# Side-chain swaps in an antibody against a bacterial DUF4258 protein

Let's begin with an arginine. It sits at the end of a helix in our target, a bacterial DUF4258 domain-containing protein, and with two neighboring arginines it forms a positively charged patch.

Here is the target: MARERRLPDDPIGFIQNCVRRGRILWTYHVNMRLASRFIPRETILASVDTYELVEAYPDDKHLPSYLLLARHGSEALHVLFAADIEGDNVRVVTSYRPDPREWQPDMKTRGRKP

And here is our starting antibody Fv: VH: EVTLKESGPALVKPTQTLTLTCTFSGFSLSSSKKWGGWIRQPPGKALEWLANIYYKDDKSYNPSLKNRLTISKDTSKNQVVLTMTNMDPVDTATYYCARGLKVVFDVWGQGTMVTVSS VL: DIQMTQSPSSLSASVGDRVTITCLASEDINGYLAWYQQKPGKAPKLLIYAANILQSGVPSRFSGSGSGTDYTLTISSLQPEDFATYYCQQRKNGVWTFGGGTKVEIK

The two are predicted to dock like this:
């Protein structure tokens, strides 16, 4: 029974407001992963107004999580956020540049590139 | 064209409550992408942040002033309102409203000078 | 509370000079840093956000750098219109804090 889990009514809006408010947490492991992928944290922050839902994982093990598309200039990123409604924060779980062999040109739909 | 206009009293007596209104033009406060804030600057001194109001009425306040501040918005009038209680002469400052975009204040109003004296 | 120490508090420079202003945070602010310019009697104007991203319409002689606790605003060749006070600002954990300002005066 998933009754005890708090889910955001508006996941994108909640995540965006947390980012705008600076209520965003970065772990050591995530920081190392972003550095190795050459993804500046600043790019994730600066793209906040572009966030679009790609996939939702409301039943993720620890917190509900949401894979978002973020765009900055010509660059597209996927960012996986865990949403902590009770703690009033979001956590960056991972981020990567979507592989065009796995995603349609909109970077939101799975499948082979046409 | 985006503009912000502060309105409110220029002179307030100690202990009174200050109410300032910021009227936004050229964009809508009902947008999830734009938000509002208030900043003050005493004469000759640095900028001091007061409060922000975000999408769906999420709010943040300067912790040192939290008990004195209330921020609200009226999306039908495209306005953000700041109320500050128990004014004191040290609160004499220019009060700015500003639009938030992304993670910064990208457009500021002209500011309104508020003097607190007997 | 995160303290922002801005230095110098004032400086004098000639047109064409390279000007550097620093801002030191009391803890890692994760690149949550903006720079604003304020001319006398005017409202502040955004120059740089997210530490190093230039706001649209801001001349390319302005640049930002730094990470962690140490941040720098650079004006590569000072122009007469750059005579102003400059403020850094951080917003970690939902609390917005401005530096004390740096007044740039033309010699």

All structures and binding outcomes here are computed, not measured, so they may be mistaken. Antibody residues carry HC or LC for heavy or light chain, and unprefixed residues belong to the target. Numbering is sequential along each chain.

Our arginine is Arg21, flanked by Arg20 and Arg23. We compare each candidate with the current lead, initially the starting antibody, and carry swaps forward only when the candidate is superior.

## HC Lys102Tyr

In CDR-H3, HC Lys102 rests against Val48 and makes a backbone hydrogen bond to Asp49. With tyrosine, predicted affinity is far lower. The complex cannot be modelled reliably, so we can only suspect that the ring fits poorly where a flexible chain lay.

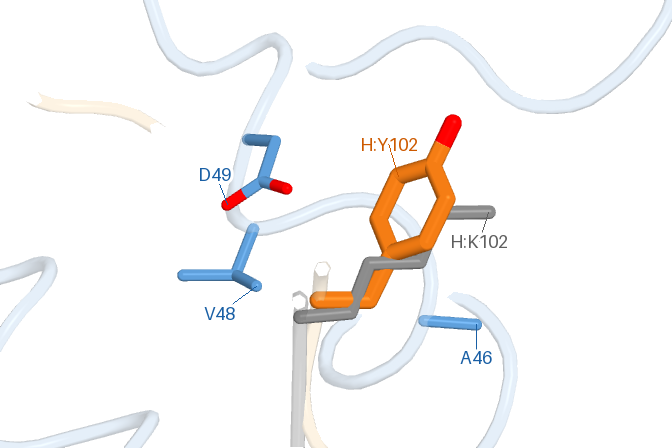
HC Lys102Tyr, with the old side chain gray, the new one orange, and target Ala46, Val48 and Asp49 blue. Here and below, any dashes link polar atoms that lie close in one sampled model; a bond that most other predictions lack is treated as absent in the text.

## HC Ser60Asp

HC Ser60, in CDR-H2, only grazes Arg21. This candidate scores far above the start and becomes the current lead. The aspartate forms a salt bridge with Arg21, which apparently outweighs the loss of HC Trp35's contact with Arg20.

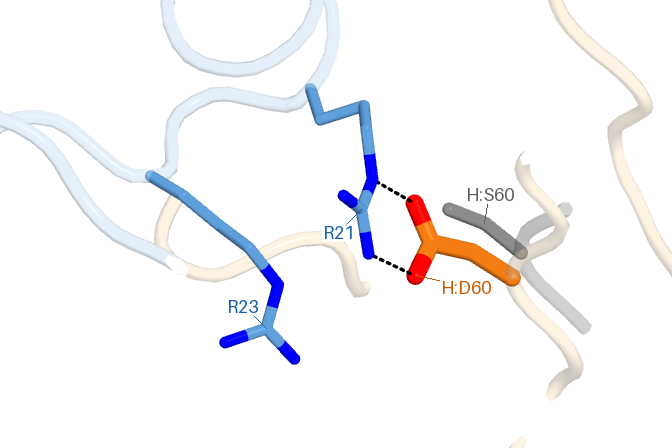
HC Ser60Asp beside target Arg21 and Arg23.

## LC Gly31Ser

Over in CDR-L1, LC Gly31 just brushes Arg41. The score hardly moves, so we keep glycine. Serine hydrogen-bonds to Glu42, and LC Tyr32 to Trp26, but such bonds may merely replace ones made with water.

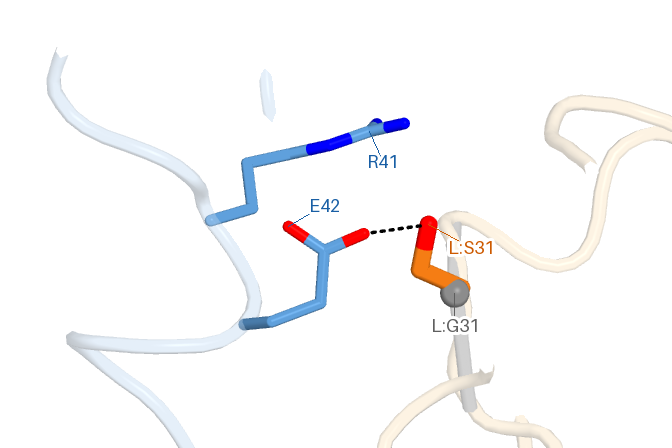
LC Gly31Ser beside target Arg41 and Glu42.

## LC Ala51Gly

LC Ala51, in CDR-L2, makes marginal contact with Glu42. Predicted affinity stays about the same. Glycine has no lasting contact, and a new salt bridge from LC Asp28 to Arg41 brings no evident benefit.

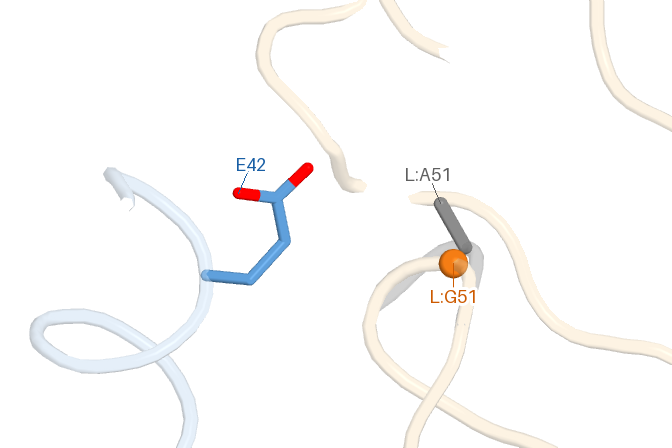
LC Ala51Gly near target Glu42.

## LC Arg91Leu

From CDR-L3, LC Arg91 hydrogen-bonds to the backbone of Val19 and Arg20. The modelled interaction gets stronger, and leucine joins the current lead. It lies against Arg21 and Gly22, while HC Asp60 gains a salt bridge to Arg23 and HC Trp35 returns to Arg20. Removing a positive charge beside three arginines plausibly repays the lost hydrogen bonds.

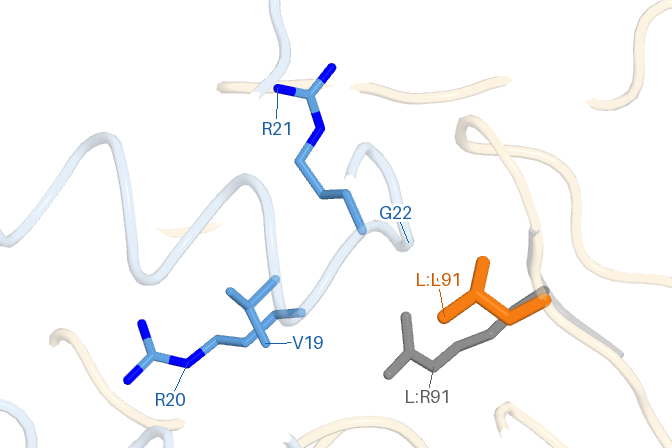
LC Arg91Leu with target Val19, Arg20, Arg21 and Gly22.

## HC Tyr54Ala + LC Gly94Ala

HC Tyr54, in CDR-H2, leans on Arg21, and LC Gly94, in CDR-L3, bonds to that arginine backbone to backbone. The pair is inferior by the score. LC Ala94 keeps the bond and touches Arg23, but HC Ala54 only skims Asn17, and HC Asp60 loses its bridge to Arg23. Either the missing ring or the added methyl could be responsible.

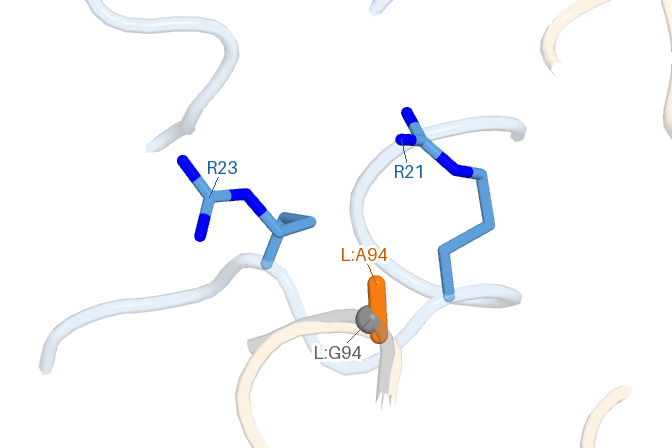
LC Gly94Ala beside target Arg21 and Arg23.

## HC Tyr55Phe

HC Tyr55, in CDR-H2, hydrogen-bonds to Asn17 through its backbone. This candidate scores level with the current lead. Phenylalanine makes the same bond, suggesting that the hydroxyl is dispensable.

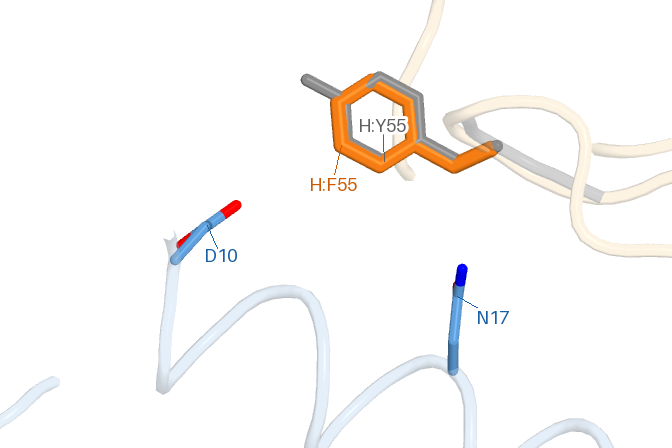
HC Tyr55Phe near target Asp10 and Asn17.

## HC Lys34Ile

HC Lys34, in CDR-H1, has no stable contact with the target. Predicted affinity is essentially unchanged. Isoleucine finds no partner either, which probably explains the indifference.

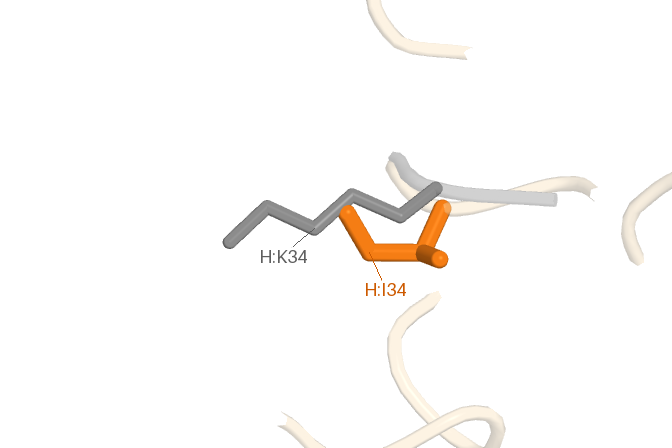
HC Lys34Ile, with no target residue close enough to draw.

## LC Asn30Gln

In CDR-L1, LC Asn30 lies against Trp26 and Arg41. The modelled interaction holds steady. Glutamine touches the same two residues, so its extra length seems to add little.

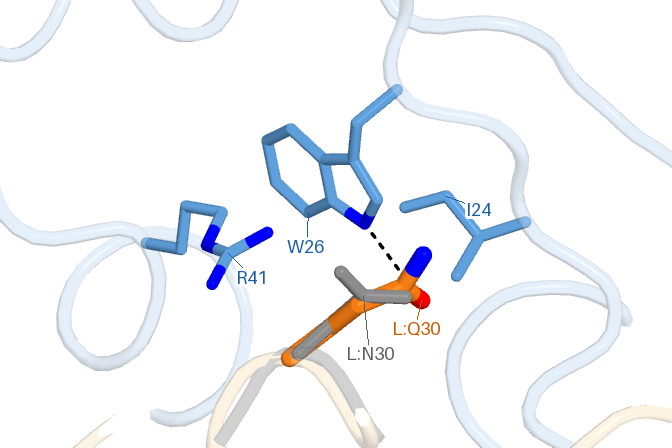
LC Asn30Gln with target Ile24, Trp26 and Arg41.

## LC Gly31Ser + LC Trp96Met

LC Gly31 now lightly touches Glu42 and Leu45, while LC Trp96, in CDR-L3, scarcely reaches Arg20. Together the swaps score above the current lead, and both are carried forward.

Serine hydrogen-bonds to Glu42, and CDR-L2 adds contacts with Glu42 and Leu45. Methionine makes no lasting target contact, and HC Trp35 leaves Arg20. Perhaps the smaller side chain lets the light chain settle differently. Remember that serine alone made no difference, but that was in an earlier lead, so we cannot divide the credit.

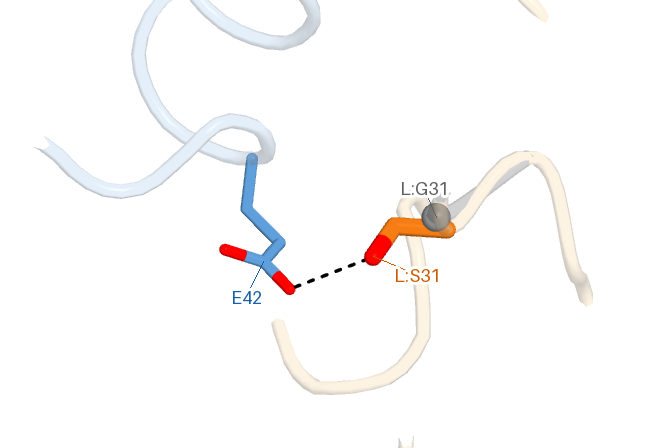
LC Gly31Ser beside target Glu42.

## HC Lys33Tyr + HC Tyr55Leu

HC Lys33, in CDR-H1, rests on Asp49, and HC Tyr55 has its backbone bond to Asn17. We see no real change in the score. Both contacts survive, so neither seems to need its original side chain. Nearby, HC Ser32 loses its bond to Arg20.

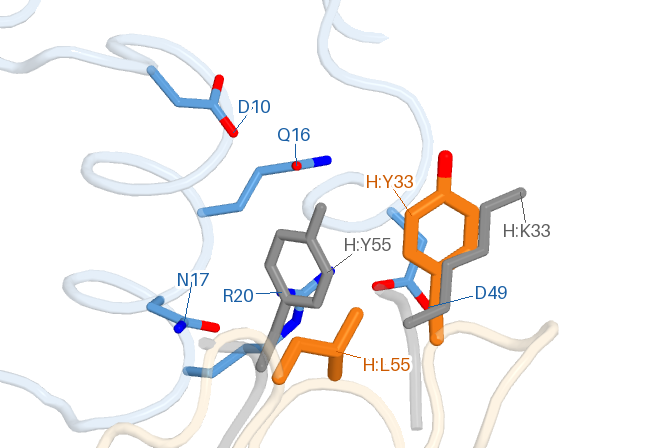
HC Lys33Tyr + HC Tyr55Leu with target Asp10, Gln16, Asn17, Arg20 and Asp49.

## HC Tyr54Phe + HC Asp57Asn

Within CDR-H2, HC Tyr54 lies across Arg20 and Arg21, while HC Asp57 has no regular target partner. Predicted affinity is comparable. Phenylalanine covers both arginines and asparagine stays uninvolved, suggesting that the ring does its job without a hydroxyl.

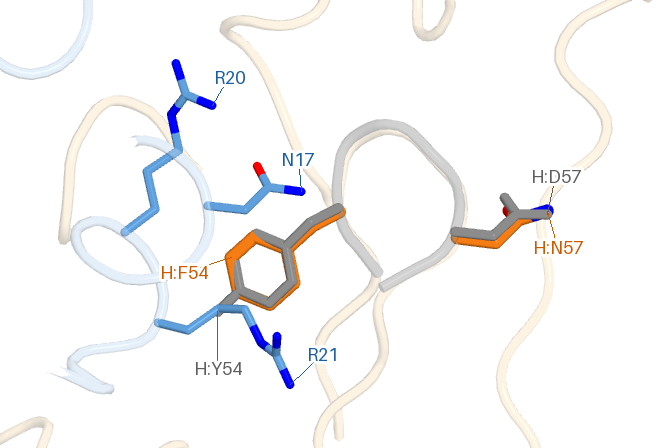
HC Tyr54Phe + HC Asp57Asn near target Asn17, Arg20 and Arg21.

## HC Tyr54Trp + LC Tyr32Val

Again we swap the ring on Arg20 and Arg21, now along with LC Tyr32. That CDR-L1 residue contacts Gly22, Ile24 and Leu45 and hydrogen-bonds to Val19's backbone. The modelled interaction gets weaker.

Tryptophan still covers both arginines, but valine reaches only Leu45, and HC Asp60 loses Arg23. The shortened light-chain residue is a reasonable suspect, though tryptophan's bulk may contribute.

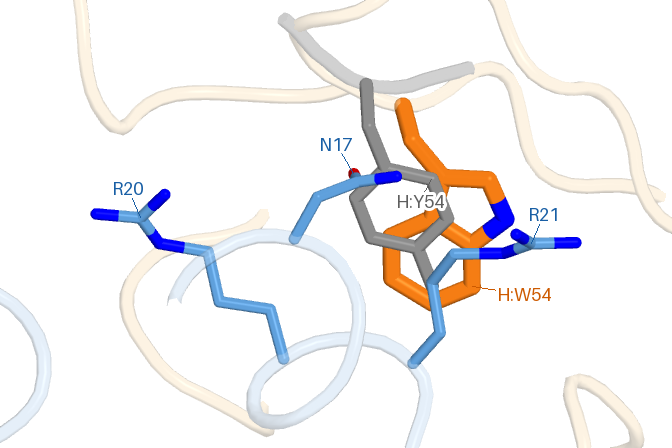
HC Tyr54Trp with target Asn17, Arg20 and Arg21.

## HC Lys33Gln

Back to HC Lys33 and its contact with Asp49. The candidate is neither superior nor inferior by the score. Glutamine keeps the contact, so positive charge appears unnecessary here, even beside an aspartate.

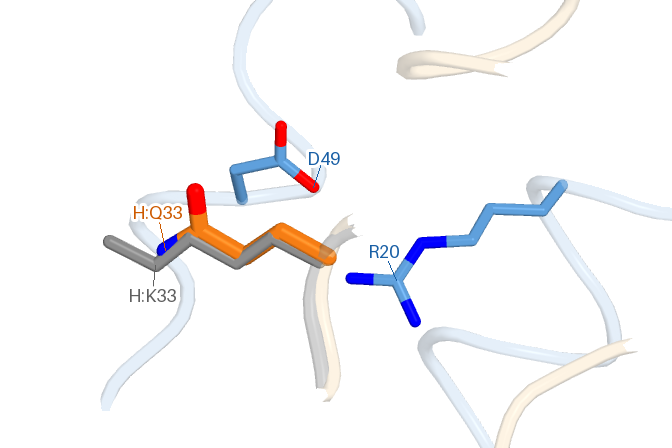
HC Lys33Gln near target Arg20 and Asp49.

## LC Tyr32Asp + LC Gly94Ala

LC Tyr32 spans Val19, Gly22, Ile24 and Leu45, and LC Gly94 bonds to Arg21's backbone. This candidate scores far below the current lead. No dependable binding arrangement emerges, leaving no contacts to interpret. A carboxylate against hydrophobic residues is probably costly, but the alanine may share the blame.

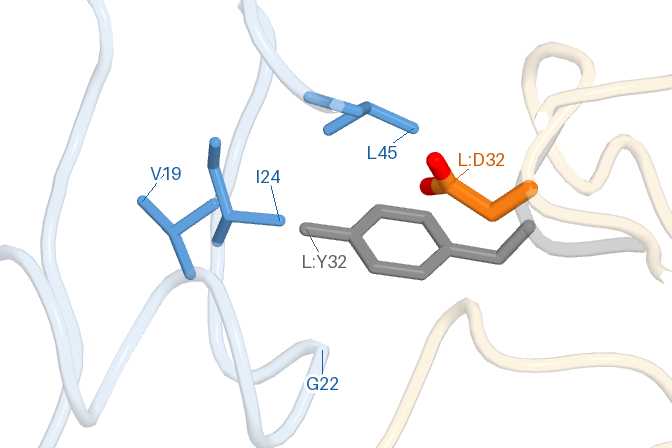
LC Tyr32Asp laid onto the current lead's pose, with target Val19, Gly22, Ile24 and Leu45.

## LC Ala50His + LC Gly94Asn

LC Ala50, in CDR-L2, nestles against Glu42 and Leu45, while LC Gly94 holds Arg21's backbone. Predicted affinity is much lower.

Notice that both new residues add contacts: histidine reaches Ala46, and asparagine hydrogen-bonds to Arg23. Yet two salt bridges disappear, HC Asp58 to Arg21 and HC Asp60 to Arg23. Either larger side chain may push the arginine patch away from the heavy chain.

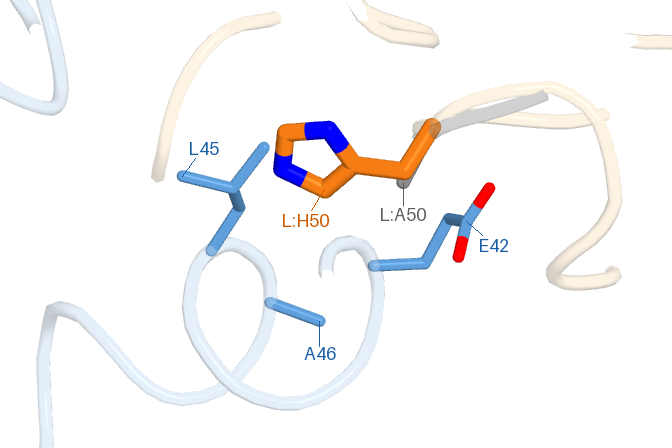
LC Ala50His beside target Glu42, Leu45 and Ala46.

## HC Lys56Asn

HC Lys56, in CDR-H2, forms a salt bridge with Asp10. The modelled interaction is about as strong as before. Asparagine hydrogen-bonds to Asn17 instead, and neighboring contacts rearrange, so gains and losses may cancel.

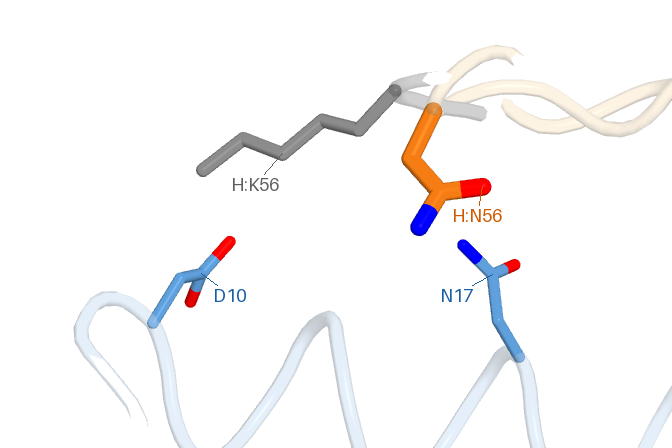
HC Lys56Asn near target Asp10 and Asn17.

## HC Ser60Asp + LC Gly31Ser + LC Arg91Leu + LC Trp96Met

These four swaps give the best design of the series, which scores far above the start and has a confidently predicted interface.

Here is its sequence: VH: EVTLKESGPALVKPTQTLTLTCTFSGFSLSSSKKWGGWIRQPPGKALEWLANIYYKDDKDYNPSLKNRLTISKDTSKNQVVLTMTNMDPVDTATYYCARGLKVVFDVWGQGTMVTVSS VL: DIQMTQSPSSLSASVGDRVTITCLASEDINSYLAWYQQKPGKAPKLLIYAANILQSGVPSRFSGSGSGTDYTLTISSLQPEDFATYYCQQLKNGVMTFGGGTKVEIK

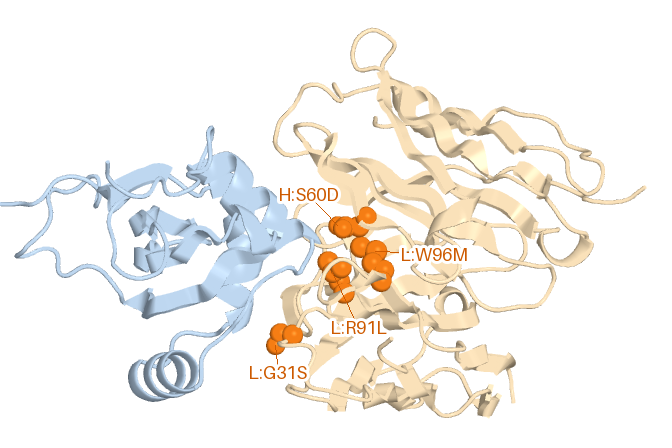
The whole final complex, with the target pale blue, the antibody pale orange, and side chains that differ from the start as orange spheres.

So what does this target want? At the arginine patch, the predictions favor acidic partners: HC Asp58 for Arg21, and HC Asp60 for both Arg21 and Arg23. They also prefer neutral leucine to arginine at LC position 91. The swaps at HC 60 and LC 91 are our clearest gains, because each is tested alone.

More tentatively, the paired swaps favor tyrosine or phenylalanine at HC 54, tyrosine at LC 32 over Ile24 and Leu45, and small residues at LC 50 and LC 94. LC Ser31, facing Glu42, is favored in company with LC Met96. HC positions 33, 34, 55, 56 and 57 tolerate the swaps tried.

The predictions argue against tyrosine in place of HC Lys102, against charge on the hydrophobic patch, and against extra bulk that gains local contacts while the salt bridges to the arginines come apart.